The target was an endonuclease domain-containing protein from Alteromonadales.

Target sequence: MGYPAYHYENIRDNRVSDLEALFTQQLKALKLPVAEREFRFHPRRRWRFDFAWPELKLAVEVEGGIESHGKPRTINGKQVQLKSRHLTAKGFQEDCVKYNAAAVMGWKVLRFSGAMVRRGEAIEQIESALRALG

Starting binder sequence: DDEGSDEERYERYLRELAERAARAVRRSGDPEAAARELARAFREAASRFPDPAGALGFLLRNLRRLGVFPHVREAFSEVLLALARQ

Structure prediction before any mutation:
């Protein structure tokens, strides 16, 4: 049976914290500008970005749990598949609202998986973005 | 003696280490495997550096300057994470 949401949520929370710490260390190691953490960008909503450079309207979101998402199991995993698809669809819709609002407000939001952060691809793209926008 | 002179020698040592590492990566038939070996060696030697995280940052900036960052970024990111957990 694929992955119980409860177990993955615990692992994702811990791994997301590690991934954000790693990205912070990558910024420091390359002497890139310090980002504001958990930045609230909307006047009325409680949305925040994991990392932001507000003067550039550049933001980073680190997406945990993507690597643990496997293909849904059929029949016996019907509830698991239905719960995962339901949670994914709801989460996707909530993300659409948040990121569309950010885009309308002029934010350049870059989203990276945990693998991209661990491979150093995220920091490489952010360095390029900072150089282009600075 | 002169603390500034000792710092200059240390930075030269690290720069030369980065240059040797970059050459090893470029000459390798499998640059990512070479990077993993170099990262493993750095990790094993980390306690000998007075500031392992700072030394790693300096090495990475030089490896970036030397054009091999795409090959080393993953292996050394894992070292950064390991050092941060200490």
């Amino acid at each position: 049976m694929g992955y119980p949401a409860y177990h993955y949520e615990n692992i994702r929370d811990n791994r997301v914290s590690d991934l954000e710490a790693l990205f912070t260390q990558q910024l420091k190691a390359l002497k890139l500008p310090v980002a504001e953490r958990e930045f609230r960008f909307h006047p009325r909503r409680r949305w925040r970005f994991d990392f932001a450079w507000p003067e550039l309207k550049l933001a980073v979101e680190v997406e945990g749990g993507i690597e643990s998402h496997g293909k849904p199991r059929t029949i016996n995993g019907k509830q698991v598949q239905l719960k995962s698809r339901h949670l994914t669809a709801k989460g996707f819709q909530e993300d659409c609202v948040k990121y569309n609002a950010a885009a309308v407000m002029g934010w350049k939001v870059l989203r990276f998986s945990g693998a991209m952060v661990r491979r150093g691809e995220a920091i490489e793209q952010i360095e390029s973005a900072l150089r282009a926008l600075g | 003696d002169d603390e500034g002179s000792d710092e200059e020698r240390y930075e030269r040592y690290l720069r030369e280490l980065a240059e040797r590492a970059a050459r090893a990566v470029r000459r390798s038939g499998d640059p990512e495997a070479a990077a993993r070996e170099l990262a493993r060696a750095f990790r094993e030697a980390a306690s000998r550096f007075p500031d392992p995280a700072g030394a790693l940052g300096f090495l990475l900036r030089n490896l970036r300057r030397l054009g091999v960052f795409p090959h080393v970024r993953e292996a050394f990111s894992e070292v950064l994470l390991a050092l941060a957990r200490q």

All structures and binding effects described here were computational predictions, not experimental measurements.

The first variant combined Ala39Pro, Ala53Leu and Ser77Asn in the binder. Neither alanine had a steady target contact, while Ser77 hydrogen-bonded to target Gln26. The predicted outcome was a gain in binding, and this variant became the parent, the design to beat. In a shifted pose, Leu53 lay against target Gln25, Lys28 and Ala29, and Asn77 touched target Leu22 and hydrogen-bonded to the Arg118 backbone. Binder Asp51 and Arg61 gained salt bridges to target Lys31 and Glu127, respectively. Pro39 made no steady contact, so the longer side chains at 53 and 77 were the likelier contributors.

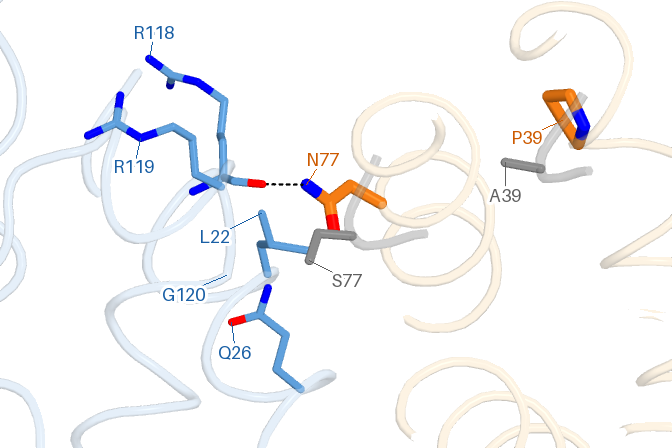
Ser77Asn and Ala39Pro with target Leu22, Gln26 and Arg118 to Gly120, showing old side chains in gray, new ones in orange and target residues in blue. Here and below, any dashes link polar atoms that lie close in one sampled model; the text counts only contacts that most of the models share.

Next came Arg73Tyr and Ala82Glu. Arg73 had rested against target Arg119, and Ala82 had no steady contact. The binder was predicted to grip more tightly, and both mutations were carried forward. Tyr73 spread across target Gln26, Arg119, Gly120 and Ile123, while Glu82 found no partner. An aromatic ring probably suited this patch better than a positive charge beside another arginine.

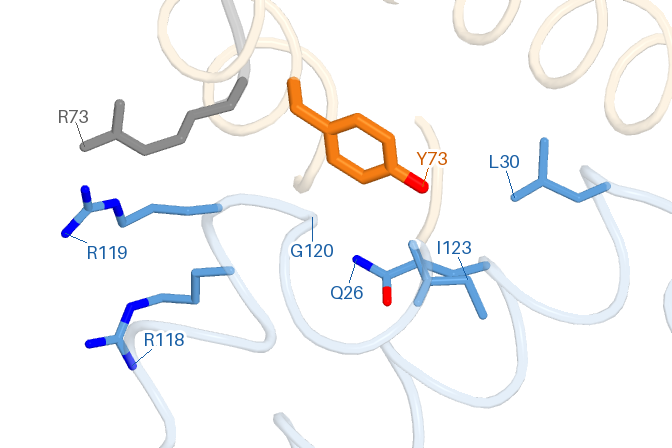
Arg73Tyr with target Gln26, Arg119, Gly120 and Ile123.

Tyr73Thr and Asn77Glu replaced that ring and the amide that bonded to the target's Arg118 backbone. The swap left a weaker predicted binder. Thr73 reached only target Arg119 and Gly120, and Glu77 kept its packing but lost the hydrogen bond. Threonine was probably too short, and a charged glutamate cannot donate to a backbone carbonyl.

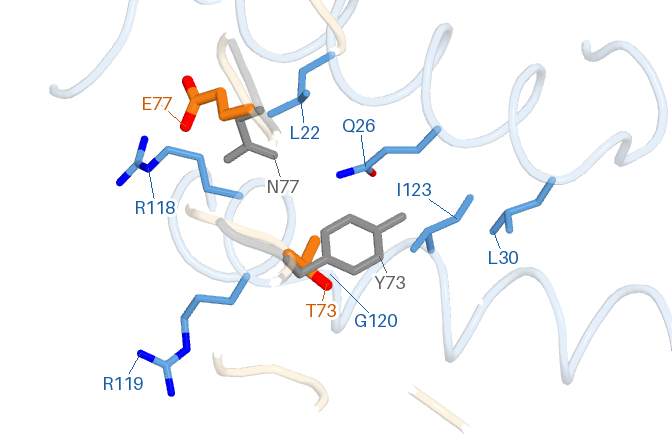
Tyr73Thr and Asn77Glu with target Leu22, Gln26, Arg118, Arg119 and Ile123.

Tyr73Phe was combined with Leu81Phe and Ala84Ile. Besides the tyrosine's patch, the old residues covered target Ala21 and Leu22 (Leu81) and Gln25 (Ala84). This variant proved far inferior in the prediction. Phe73 lost target Gln26, Phe81 traded its contacts for Asp18, and Ile84 added Ala21. The missing hydroxyl or the lost leucine pairing may have mattered, as may the extra bulk.

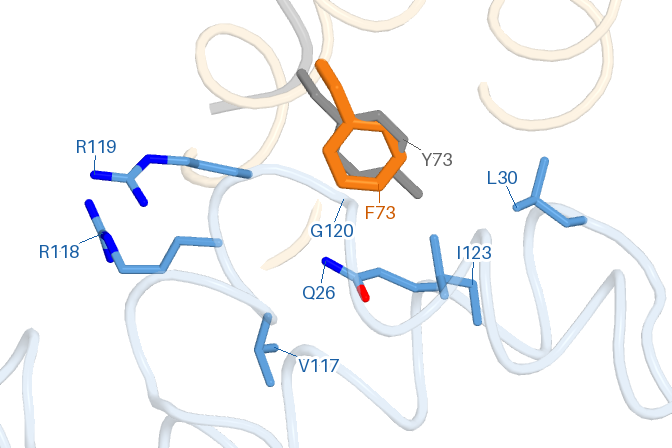
Tyr73Phe with target Gln26, Arg119, Gly120 and Ile123.

Pro70Ser and Leu80Arg followed. Pro70 had touched target Arg119, while Leu80 lay against Leu22 and Gln25, with a backbone hydrogen bond to the latter. The modelled complex was about as tight as before, and the parent stayed. Ser70 lost its contact, but Arg80 kept both neighbours, perhaps because its long hydrocarbon stem could stand in for leucine. The pose shifted, exchanging contacts at binder Asp51 and Leu53 for new ones at Arg61.

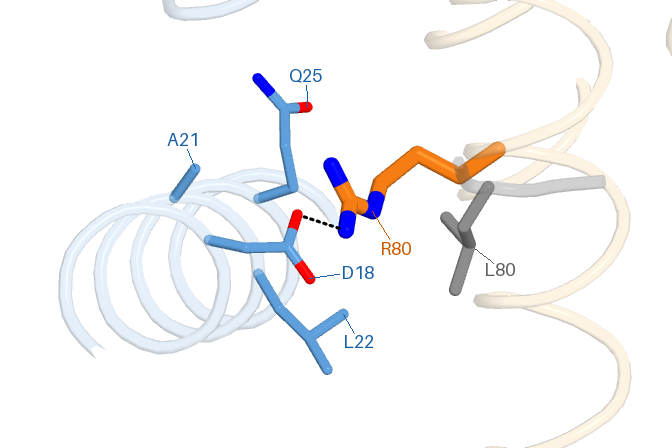
Leu80Arg with target Asp18, Ala21, Leu22 and Gln25, the old binder laid onto the new pose.

Phe69Leu and Ala84Pro altered a residue that grazed target Glu124 and one that sat against Gln25. Predicted affinity held roughly steady, and neither mutation was kept. Leu69 made no steady contact, Pro84 only brushed Gln25, and binder Glu74 picked up target Arg119. Both mutated positions seemed peripheral.

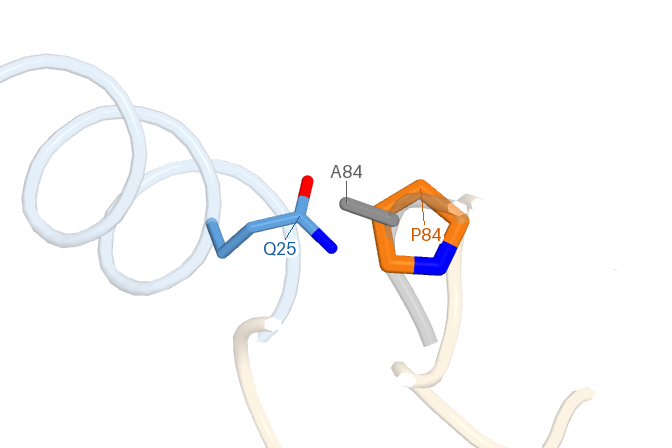
Ala84Pro with target Gln25.

Leu80Arg returned alongside Leu83Ile. Leu80 had contacted target Leu22 and Gln25, whereas Leu83 only skimmed Gln25. The predicted outcome was a large loss of binding, and no reliable pose emerged. Because Arg80 had been tolerated earlier, suspicion fell on Ile83 or the combination. Isoleucine branches close to the backbone and can fit a helix less well than leucine.

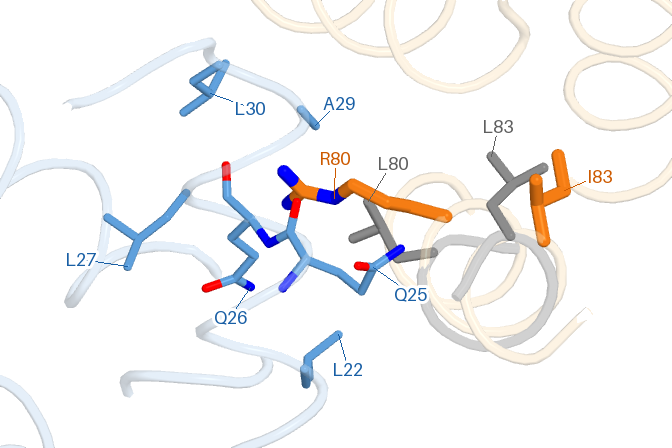
Leu80Arg and Leu83Ile with target Leu22, Gln25, Gln26 and Ala29, the variant laid onto the parent's pose.

Phe69Asp and Asn77Gln changed the light contact with target Glu124 and the residue holding Leu22 and Arg118. The binder was expected to grip more loosely than the parent. Asp69 had no steady partner, Gln77 hydrogen-bonded to target Gln26 instead of the Arg118 backbone, and binder Tyr73 slipped off target Ile123. The longer amide may have overshot its backbone partner, or Asp69 may have been repelled by Glu124.

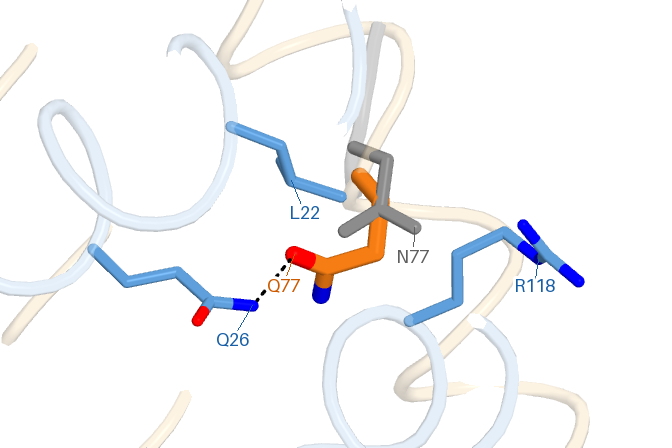
Asn77Gln with target Leu22, Gln26 and Arg118.

Gly57Pro and Arg64His both fell in the binder's third helix. Gly57 had brushed target Ala29 and Leu30, while Arg64 touched Glu124 and formed a salt bridge with Glu127. The swap left a much weaker predicted binder. Pro57 met Ala29, and His64 touched Leu30 and offered Glu127 only a hydrogen bond. The pose moved, and binder Asp51 and Leu53 lost their partners. A proline-distorted helix and the missing charge pair were both plausible causes.

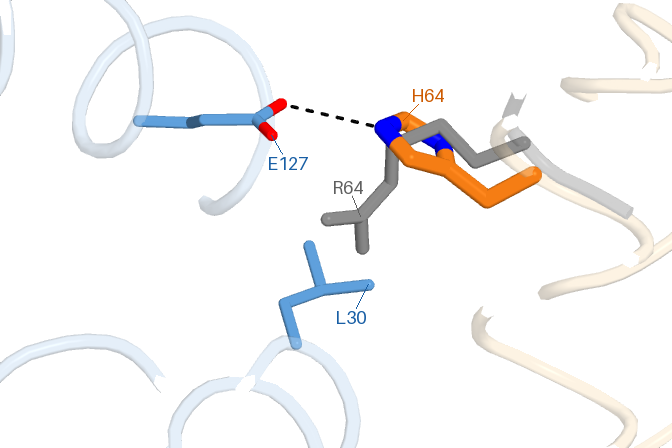
Arg64His with target Leu30 and Glu127, the old binder laid onto the new pose.

Tyr10Ala and Ala35Gly lay in the binder's first and second helices, where neither old residue had a steady target contact. This variant proved superior in the prediction and became the parent. The new residues made no steady contact either, so the contacts did not explain the gain.

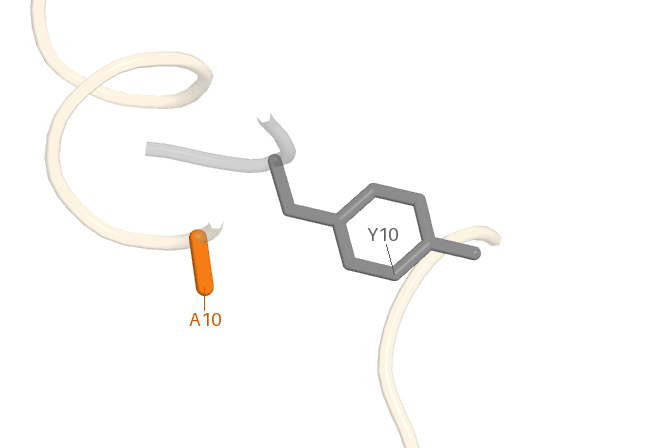
Tyr10Ala, with no target residue close enough to be drawn.

Leu60Arg, Arg61His and Ala84Leu came next. Leu60 and Arg61 both leaned on target Leu30, with Arg61 also bonding to its backbone and pairing with Glu127; Ala84 touched Gln25. The modelled complex was far weaker, and the binder could not be placed with confidence. Putting a charge against Leu30 while removing the charge that met Glu127 probably mismatched both sites.

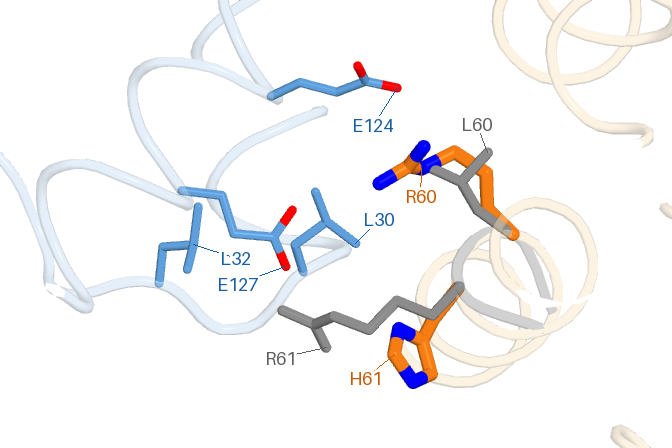
Leu60Arg and Arg61His with target Leu30, Leu32, Glu124 and Glu127, the variant laid onto the parent's pose.

Arg61Trp, Tyr73His and Asn77Tyr replaced three hydrogen-bonding residues. In this parent, Arg61 held target Leu30 and Glu127, Tyr73 bonded to Glu124, and Asn77 bonded to Gln26 and the Arg118 backbone. Predicted affinity fell sharply, with no dependable pose. The new rings were probably unable to reproduce those polar links, though blame could not be divided among them.

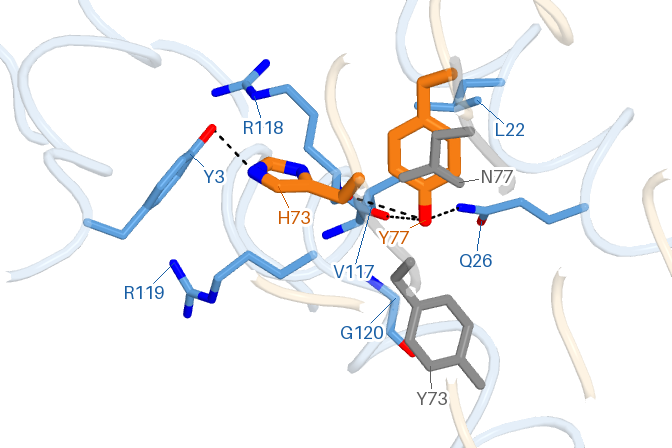
Asn77Tyr and Tyr73His with target Leu22, Gln26 and Arg118 to Gly120.

Leu63Ile was paired with Tyr73Trp. Leu63 had no steady contact, while Tyr73 covered target Arg119, Gly120, Ile123 and Glu124. The predicted outcome was a loss of binding. Ile63 stayed out of contact, and Trp73 covered the same residues but lacked the hydrogen bond to Glu124. Binder Arg64 also lost target Glu127, and binder Phe76 lost Gln26. Aromatic coverage alone seemed insufficient.

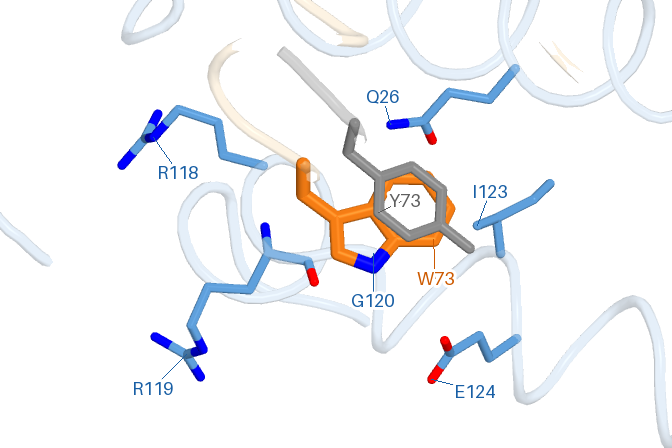
Tyr73Trp with target Arg119, Gly120, Ile123 and Glu124.

Gly54Tyr, Arg61Gln and Tyr73Asp were tried together. Gly54 had just reached target Ala29 and Lys31, Arg61 held Leu30 and Glu127, and Tyr73 bonded to Glu124. The binder was predicted to grip far more loosely, and its placement was uncertain. Tyr54 may have crowded the interface, Gln61 could not form a salt bridge, and Asp73 would have brought negative charge toward Glu124.

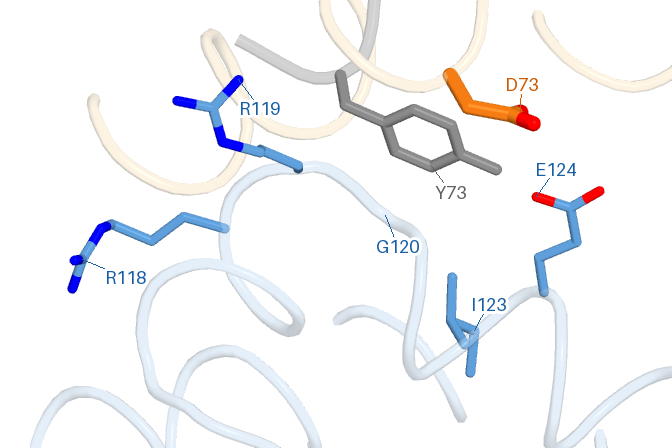
Tyr73Asp with target Arg119, Gly120, Ile123 and Glu124.

Tyr73Met and Asn77Ser changed the tyrosine over target Ile123 and Glu124 and the asparagine linking Gln26 to Arg118. The swap left a much weaker predicted binder. Met73 touched target Gln26, Arg119 and Gly120, while Ser77 kept only Leu22. As the pose shifted, binder Asp51 and Arg61 lost their salt bridges. The original pair's hydrogen bonds may therefore have helped align the whole interface.

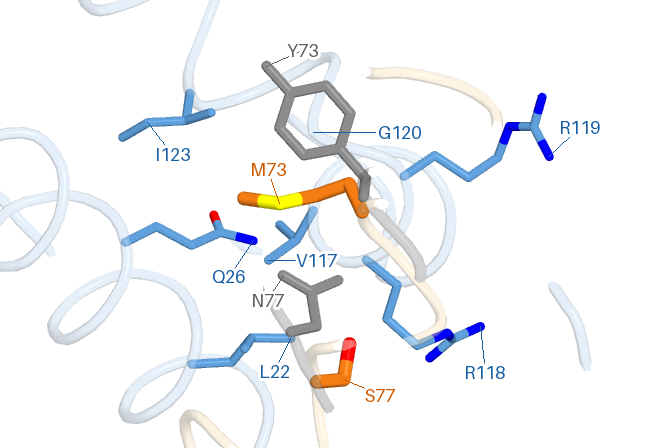
Tyr73Met and Asn77Ser with target Leu22, Gln26, Arg118 to Gly120 and Ile123.

Leu60Val, Arg61Lys and Leu80Glu altered two residues on target Leu30 and one on Gln25 and Gln26. This variant proved far inferior in the prediction. Val60 hardly reached Leu30, and Lys61 touched it but lost both the backbone hydrogen bond and the Glu127 salt bridge. Glu80 met target Leu22 and Gln25 in a shifted pose that pulled binder Tyr73 off Ile123 and Glu124. Lysine's single amine probably could not span two partners as arginine's broad tip had.

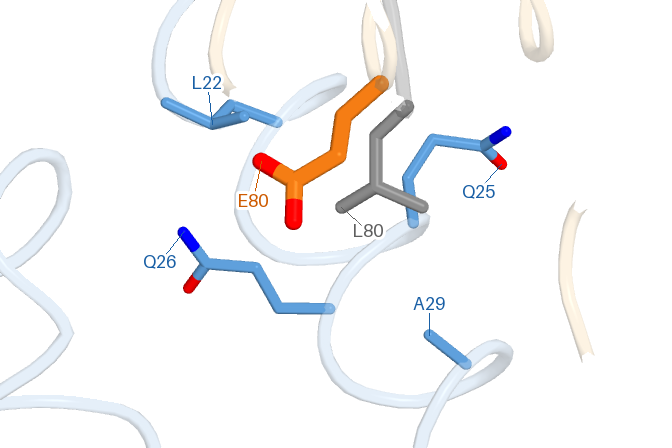
Leu80Glu with target Leu22, Gln25, Gln26 and Ala29.

The best design overall carried Tyr10Ala, Ala35Gly, Ala39Pro, Ala53Leu, Arg73Tyr, Ser77Asn and Ala82Glu. It was predicted to bind far better than the start, through a confidently modelled interface.

Final binder sequence: DDEGSDEERAERYLRELAERAARAVRRSGDPEAAGRELPRAFREAASRFPDPLGALGFLLRNLRRLGVFPHVYEAFNEVLLELARQ

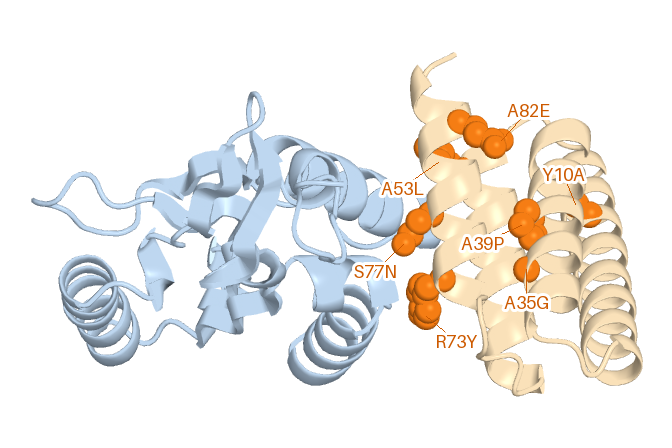
The final complex, with the target in pale blue, the binder in pale orange and side chains that differ from the start as orange spheres.

The predictions favored nonpolar packing along the target's Leu22 to Leu30 stretch, edged by precise polar links. On the binder's third helix, that meant Leu53 on target Lys28 and Ala29, Leu60 on Leu30, and arginines at 61 and 64 for Glu127, with Arg61 also bonding to the Leu30 backbone. Nearby, binder Asp51 paired with target Lys31. On the fourth helix, they favored Tyr73, with a ring for the target's Arg119, Gly120 and Ile123 and a hydroxyl suited to Glu124, and Asn77, a short amide linking target Gln26 to the Arg118 backbone. Binder Phe76, Leu80, Leu81 and Ala84 supplied the remaining packing.

Although mutations were never tested singly, the predictions argued against replacing the binder's Leu60, Arg61, Arg64, Tyr73 or Asn77, even with similar side chains. They also advised caution with proline at 57 and extra bulk at 54 or 81, whereas positions 69, 70 and 84 tolerated some change.